# Minibinder design against a Scalindua sensor kinase

The target is a PAS/PAC sensor hybrid histidine kinase from Scalindua, possibly a single domain of it.

Target sequence: MDLAMPKLNVQTRVVDAHNANILVIEDEEVILDMMKILLESRGHNVFVSQDSSVGIEMYENHIYDIVLCDLAMPKLNGWQVAKFIKEYDAVRKRTKTPVVLITGYELDADNIDYKKEGVDFILNKPIELDKLHKIISDCSTENISK

Starting binder: NDEVLEKMFQAVLKFLLRQKKKLGNSEEFKKILEKTVDYLFTFLAFYSGDRKKAEEMAEELREEVKSQ

A model of the two together, with the target as the first chain:
């Protein structure tokens, strides 16, 4: 009889937001660095790319709980990245990975039509950290249910 | 908290010093400096909830970059 079951499963990695696998695609190095530090301080596994094409390649080679993607990028913008992810997941017949579009533009966050483009959430800069953490937590919990 | 704030400060400082080495005290570098200081302030203020400390750290960043 194995009675050595950890009594600490309450704080285990899987049921808490700080175990999410997060891909961050942002062409500004300093923002990317601060985002990585911030999200890792919450216990997340953070993978970063300054290049949207490289970010797409990373997405093709790994599974993430959520993608944070800047809107304004030189090669592929955030809309194009989100659309790729939607199409890629559909071809693989898997649950779409949530995509958060981060923008300096004032966009109507209540515009549900952006979900058809593969964007699940929009956050404006400067990033509202409490909203970001809640989005990540909710998305990580949904992945567990699958 | 203080550890995360310090990590952010050091990461941003390292970035700015690399840019300064590449660009010198050019107008392009000065624009990068001001933009980056604003980013640091914003992240620190939201993370810490302490606007005064965020302002102090942002000014400290500006002074440290100028000193090197």
């Amino acid at each position: 009889m194995d009675l050595a079951m950890p009594k600490l499963n309450v704080q285990t990695r899987v049921v808490d937001a700080h175990n999410a696998n997060i891909l961050v695609i942002e062409d500004e190095e300093v923002i990317l660095d601060m985002m990585k530090i911030l999200l890792e301080s919450r216990g997340h596994n953070v993978f970063v790319s300054q290049d949207s094409s490289v970010g797409i390649e990373m997405y093709e080679n790994h599974i993430y709980d959520i993608v944070l993607c800047d809107l304004a990028m030189p090669k592929l913008n955030g809309w194009q990245v989100a659309k790729f992810i939607k199409e890629y997941d559909a071809v693989r017949k898997r649950t779409k990975t949530p995509v958060v579009l981060i923008t300096g533009y004032e966009l109507d966050a209540d515009n549900i039509d952006y979900k058809k483009e593969g964007v699940d959430f929009i956050l404006n800069k400067p990033i509202e950290l409490d909203k970001l953490h809640k989005i990540i937590s909710d998305c990580s919990t949904e992945n567990i249910s699958k | 908290n203080d550890e995360v704030l310090e990590k952010m400060f050091q990461a941003v400082l390292k970035f700015l010093l690399r840019q300064k080495k590449k660009l010198g005290n050019s107008e392009e570098f000065k624009k990068i400096l001001e933009k980056t200081v604003d980013y640091l302030f914003t992240f620190l203020a939201f993370y810490s909830g302490d606007r005064k400390k965020a302002e102090e750290m942002a000014e400290e960043l500006r002074e440290e970059v100028k000193s090197q």

All structures and binding effects here were computed rather than measured, and could be mistaken.

## The contact faces of the binder helices

Trial 1 changed the starting binder's Met8 to Ile, Tyr39 to Thr and Phe43 to Ile. Met8, in helix 1, had touched target Ile37 and Leu38. In helix 2, Tyr39 had hydrogen-bonded to target Glu28 and covered Val30, Ile31 and Met34, while Phe43 met Met34 and Met35. Predicted affinity fell sharply. Ile8 added target Met34, but Thr39 and Ile43 reached only that methionine, so losing two rings probably left the interface underfilled.

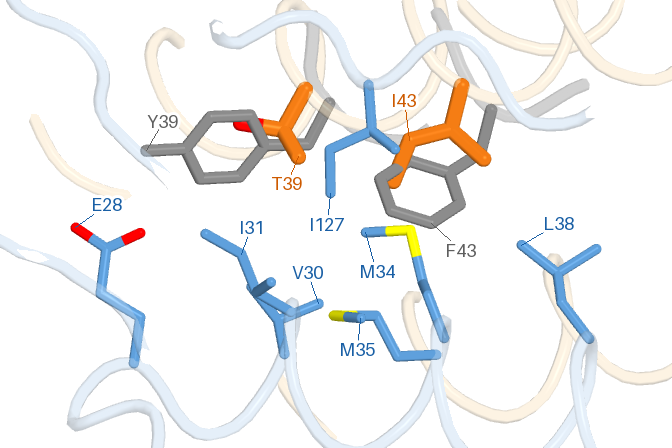
Tyr39 to Thr and Phe43 to Ile near target Glu28, Met34 and Met35, with old side chains gray, new ones orange and target residues blue. Throughout, dashed lines are the polar contacts of just the one model drawn; the discussion ignores those that don't recur across predictions.

Trial 2, again from the start, changed Lys35 to His and Phe46 to Ile. The lysine had formed a salt bridge with target Glu28, and the ring had rested on Leu129. Computed binding went down. His35 only grazed Glu28, Ile46 met target Pro126 instead, and binder Tyr39 lost its hydrogen bond. Either mutation could have been responsible.

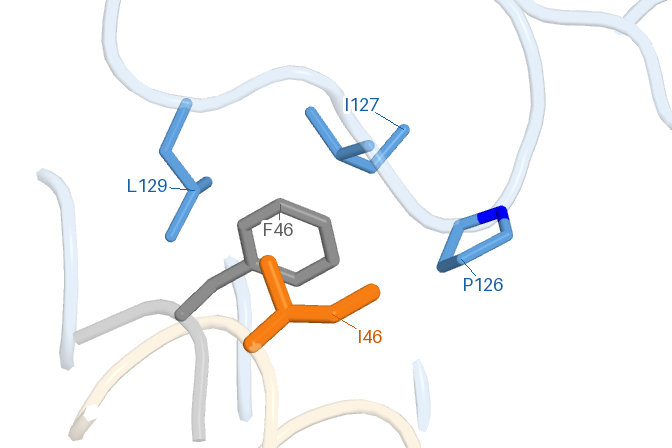
Phe46 to Ile, with target Pro126, Ile127 and Leu129.

Trial 3 paired Met8 to Leu, beside target Ile37 and Leu38, with Glu55 to Arg, at a helix 3 position without steady target contact. The predicted effect was positive, and this became the best design so far. Leu8 lay against target Met34 and Ile37, and binder Phe46 gained Asp130. Leucine may fit this hydrophobic patch better, though Arg55, still not engaging the target, could have helped indirectly.

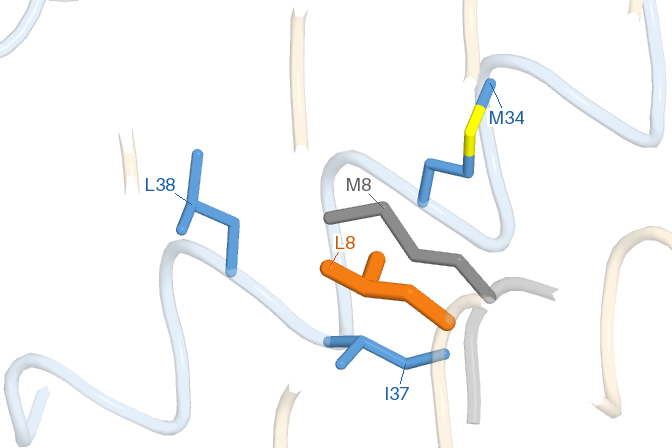
Met8 to Leu, with target Met34, Ile37 and Leu38.

## Helix 1 near target Glu29 and Val30

Trial 4 changed Val12 to Lys and Phe15 to Tyr. Both had touched target Val30, and the valine also Met34. The modelled interaction got much weaker, and the binder could not be placed reliably. A long, charged lysine against hydrophobic side chains was the likelier cause.

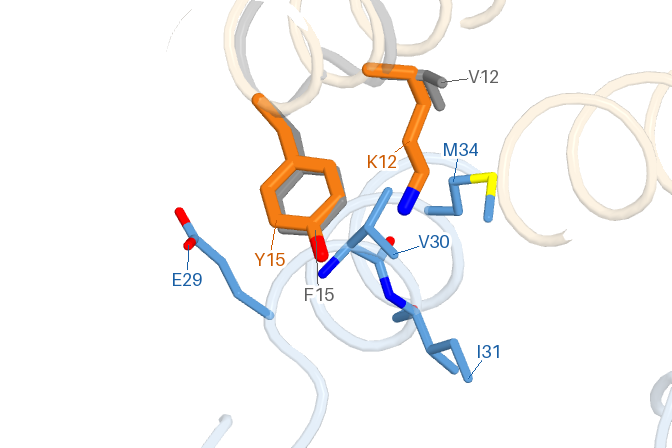
Val12 to Lys and Phe15 to Tyr, laid onto the earlier pose near target Val30 and Met34.

In trial 5 the only mutation was Phe15 to Met, over target Val30. Computed binding went down steeply. Met15 still reached Val30, but binder Val12 lost it and Lys7 left target Ile37, while helix 2 contacts rearranged. A rigid ring may help seat helix 1 in a way flexible methionine cannot.

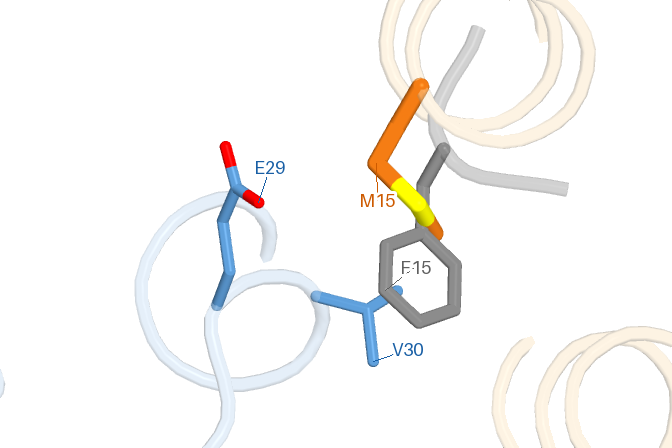
Phe15 to Met, with target Glu29 and Val30.

Trial 6 changed Arg18 to Ile and Phe43 to His. The arginine had paired with target Glu29, and the ring had lain among Met34, Met35, Leu38 and Leu129. The predicted effect was strongly negative, with no dependable binding position. Removing a salt bridge and putting a polar ring into a greasy pocket could both have contributed.

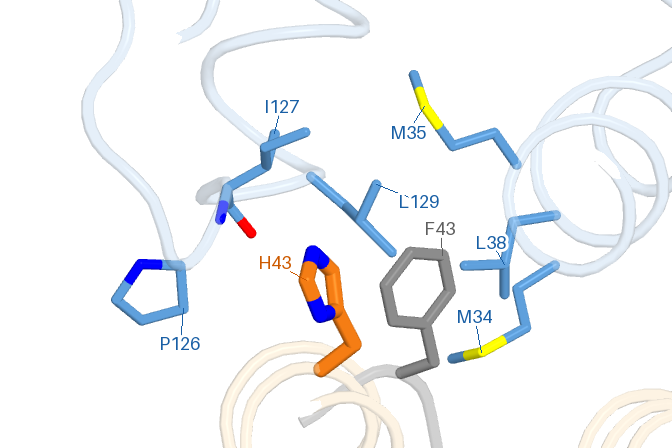
Phe43 to His, with target Met34, Met35, Leu38 and Leu129.

## Helix 2 and the target's loops

Trial 7 combined Phe15 to Tyr, Tyr39 to Glu and Thr42 to Glu. The old residues had touched, respectively, target Val30, Ile31 with Met34, and Pro126. Predicted affinity rose, and all three were carried forward. Tyr15 kept Val30, which pointed back to Lys12 as the trouble in trial 4. Glu39 met target Ile31 and Pro126, while Glu42 made only glancing contacts. Binder Leu40 gained target Met34 and Phe43 gained Ile127, suggesting that helix 2 sat more snugly, though no mutation could be credited alone.

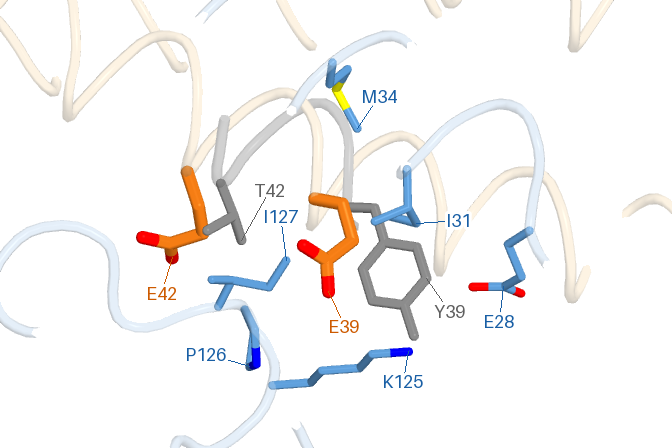
Tyr39 to Glu and Thr42 to Glu, with target Ile31, Met34 and Pro126.

Trial 8 changed Lys30 to Asp, Glu39 to Tyr and Phe41 to Tyr. Of these, only Glu39 had steadily touched the target, at Ile31 and Pro126. The modelled interaction got weaker. Tyr39 kept both contacts and added target Met34, but the binder shifted and its Leu40 lost that methionine. The other two still had no steady contact, so the ring's bulk may have unseated the helix.

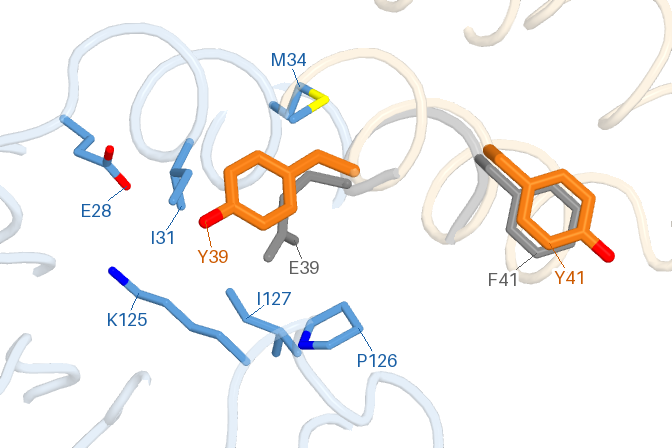
Glu39 to Tyr and Phe41 to Tyr, with target Ile31, Met34 and Pro126.

Trial 9 changed Arg18 to Ala, Lys35 to Asn and Glu39 to Ile. The first two had formed salt bridges with target Glu29 and Glu28, and the third had met Ile31 and Pro126. Predicted affinity fell a long way. Both bridges vanished, Ile39 touched only target Met34, and the binder moved. Leaving that acidic edge without partners was probably costly.

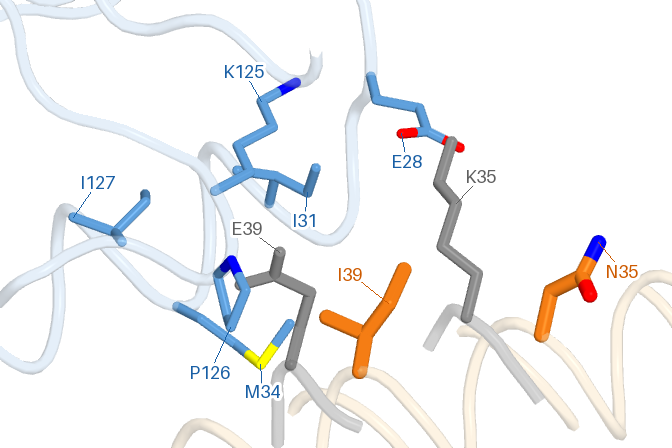
Glu39 to Ile and Lys35 to Asn, with target Glu28, Ile31, Met34 and Pro126.

## Around target Leu38 and along helix 1

Trial 10 changed Lys35 to Arg, Phe43 to Leu and Tyr47 to Ala. Lys35 had paired with target Glu28, Phe43 had contacted Met34, Met35, Leu38, Ile127 and Leu129, and Tyr47 had leaned on Leu38. Computed binding went far down. The binder shifted, Arg35 and Ala47 scarcely reached their partners, and Leu43 missed target Met35 and Ile127. Any of these losses might have mattered.

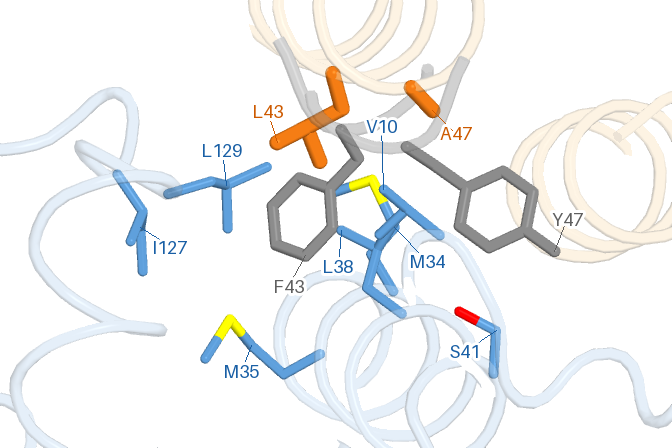
Phe43 to Leu and Tyr47 to Ala, with target Met35, Leu38, Ile127 and Leu129.

Trial 11 changed Glu3 to Arg, Tyr15 to His and Phe46 to Asp. Glu3 had lacked steady contact, Tyr15 had covered target Val30, and Phe46 had spanned Leu38, Arg42, Leu129, Asp130 and His133. The predicted effect was negative. His15 kept Val30, while Asp46 touched only target Glu128 and Leu129, hydrogen-bonding to the latter's backbone. One bond probably could not replace the ring's broad packing, and the shifted binder also brought its Glu39 near the like charge of target Glu28.

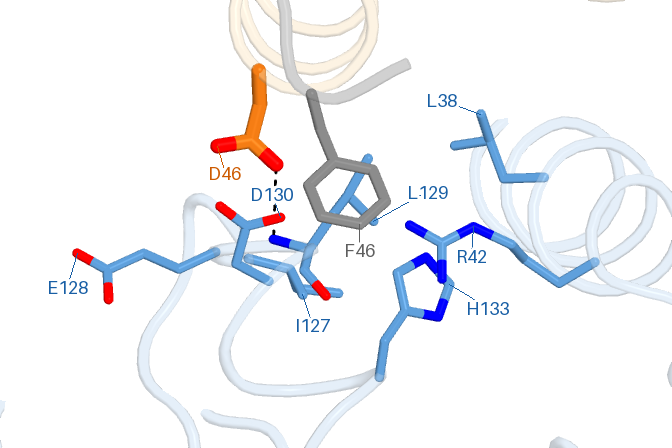
Phe46 to Asp, with target Leu38, Arg42, Leu129, Asp130 and His133.

Trial 12 made just Tyr47 to Ala, next to target Leu38. The modelled interaction got stronger, making this the best design so far. Ala47 merely brushed target Leu38 and Arg42, and binder Lys35 drew near the similarly charged target Lys125. These contacts did not explain the gain, though the tyrosine may have crowded the interface. The loss in trial 10 therefore probably came from its other mutations.

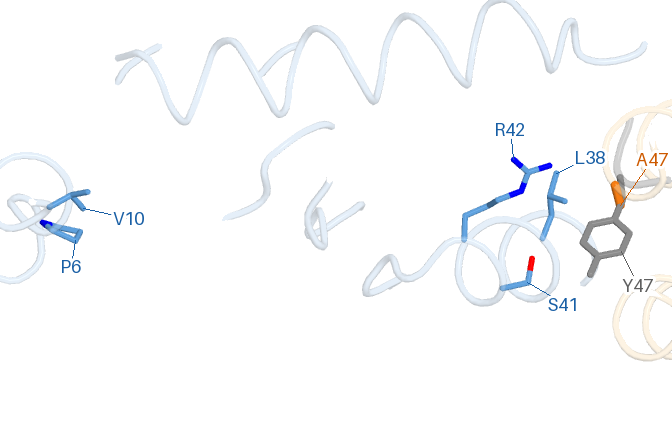
Tyr47 to Ala, with target Leu38, Ser41 and Arg42.

Trial 13 changed Lys7 to Asp, Ala11 to Ile and Tyr15 to Phe. Lys7 had touched target Ile37, Ala11 had skimmed Asp33 and Ile37, and Tyr15 had met Val30. Predicted affinity held about level, and the mutations were not kept. Asp7 and Phe15 preserved their contacts, and Ile11 packed more fully. Unless opposing effects cancelled, neither that extra packing nor the tyrosine hydroxyl mattered much.

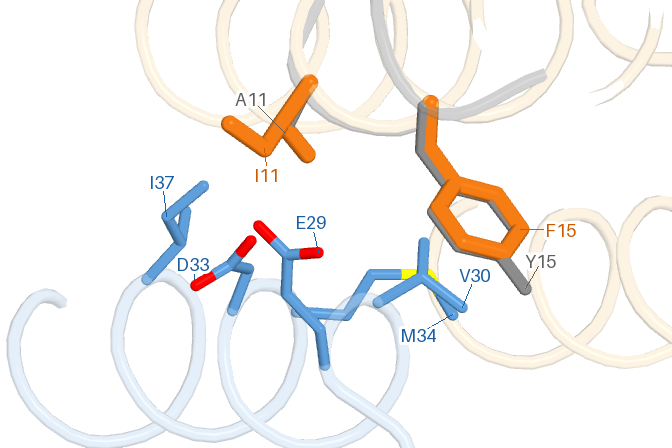
Ala11 to Ile and Tyr15 to Phe, with target Val30, Asp33 and Ile37.

## Binder position 43 and its neighbours

Trial 14 changed Glu42 to Ala and Phe43 to Arg. The glutamate had lightly touched target Pro126, Ile127 and Leu129, beside the ring's pocket. Computed binding went down heavily. Ala42 had no steady contact, Arg43 reached only target Met34 and Leu38, and binder Glu39 lost its packing. A charge in this hydrophobic pocket was the likely problem.

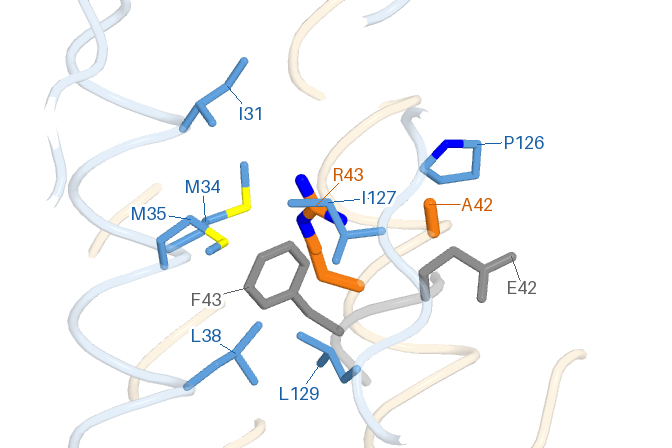
Phe43 to Arg and Glu42 to Ala, with target Met34, Leu38, Pro126 and Leu129.

Trial 15 paired Glu39 to Arg with Phe43 to Val, in the same pocket. In the best design so far, Glu39 had touched target Ile31 and Pro126 and hydrogen-bonded to the Ile127 backbone. Predicted affinity fell markedly. Arg39 gained a salt bridge with target Glu28 but lacked the backbone bond, and Val43 met only Met34 and Leu38. The new bridge apparently could not offset those losses.

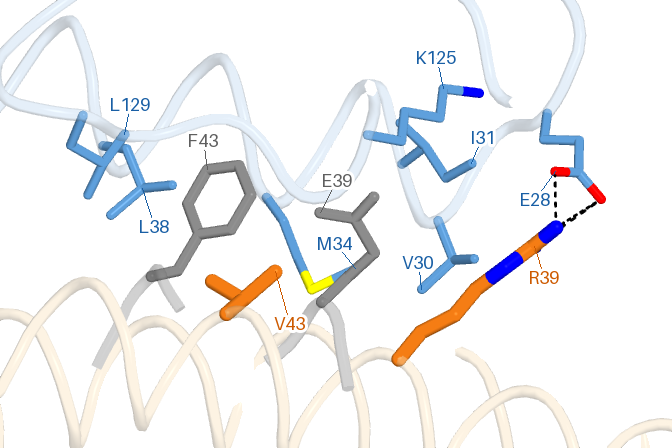
Glu39 to Arg and Phe43 to Val, with target Glu28, Ile31, Met34 and Leu38.

Trial 16 changed Arg18 to Gln, Glu39 to Lys and Phe43 to Met, at the contacts with target Glu29, the Ile127 backbone and the pocket. The modelled interaction got far weaker. Gln18 hardly reached Glu29, Lys39 paired with target Glu28, and Met43 touched only Met34 and Leu38. As in trial 15, losing the grip on the target's Pro126 and Ile127 loop may have hurt.

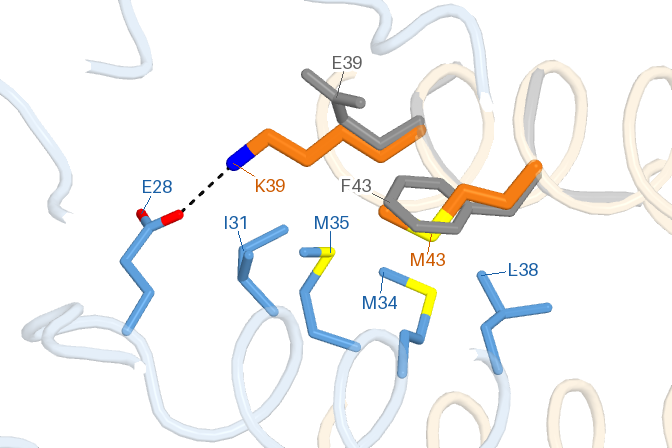
Phe43 to Met and Glu39 to Lys near target Glu28, Met34 and Leu38, with the old binder laid onto the new pose.

## What this target wants

The overall best came from trial 12, carrying Leu8, Tyr15, Glu39, Glu42, Ala47 and Arg55. Its interface was modelled confidently, and its predicted binding was far stronger than the starting binder's.

Final binder: NDEVLEKLFQAVLKYLLRQKKKLGNSEEFKKILEKTVDELFEFLAFASGDRKKAREMAEELREEVKSQ

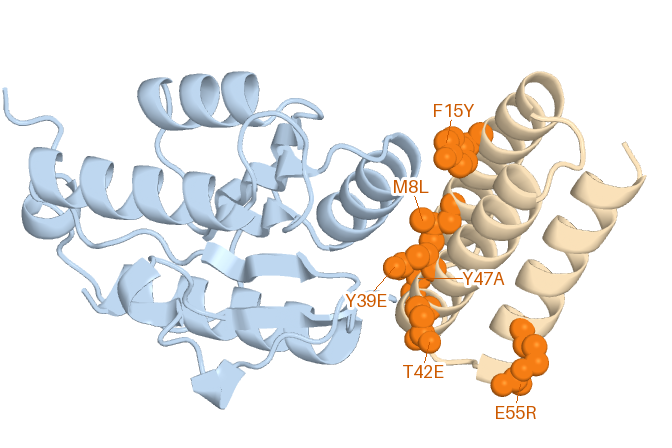
The final complex, target pale blue and binder pale orange, with side chains that differ from the start as orange spheres.

The predictions favored a hydrophobic centre, with binder Leu8, Val12 and Leu40 around target Met34, Phe or Tyr at position 15 over Val30, and Phe43 and Phe46 between Leu38 and Leu129. Every design replacing Phe43 fared much worse, although each also carried other mutations.

At the edges, they favored binder Arg18 and Lys35 opposite target Glu29 and Glu28, Glu39 against the Ile127 backbone, and a small alanine at position 47. They argued against charges in the hydrophobic centre, giving up the rings at binder positions 15, 43 and 46, and trading the loop contact at position 39 for another salt bridge.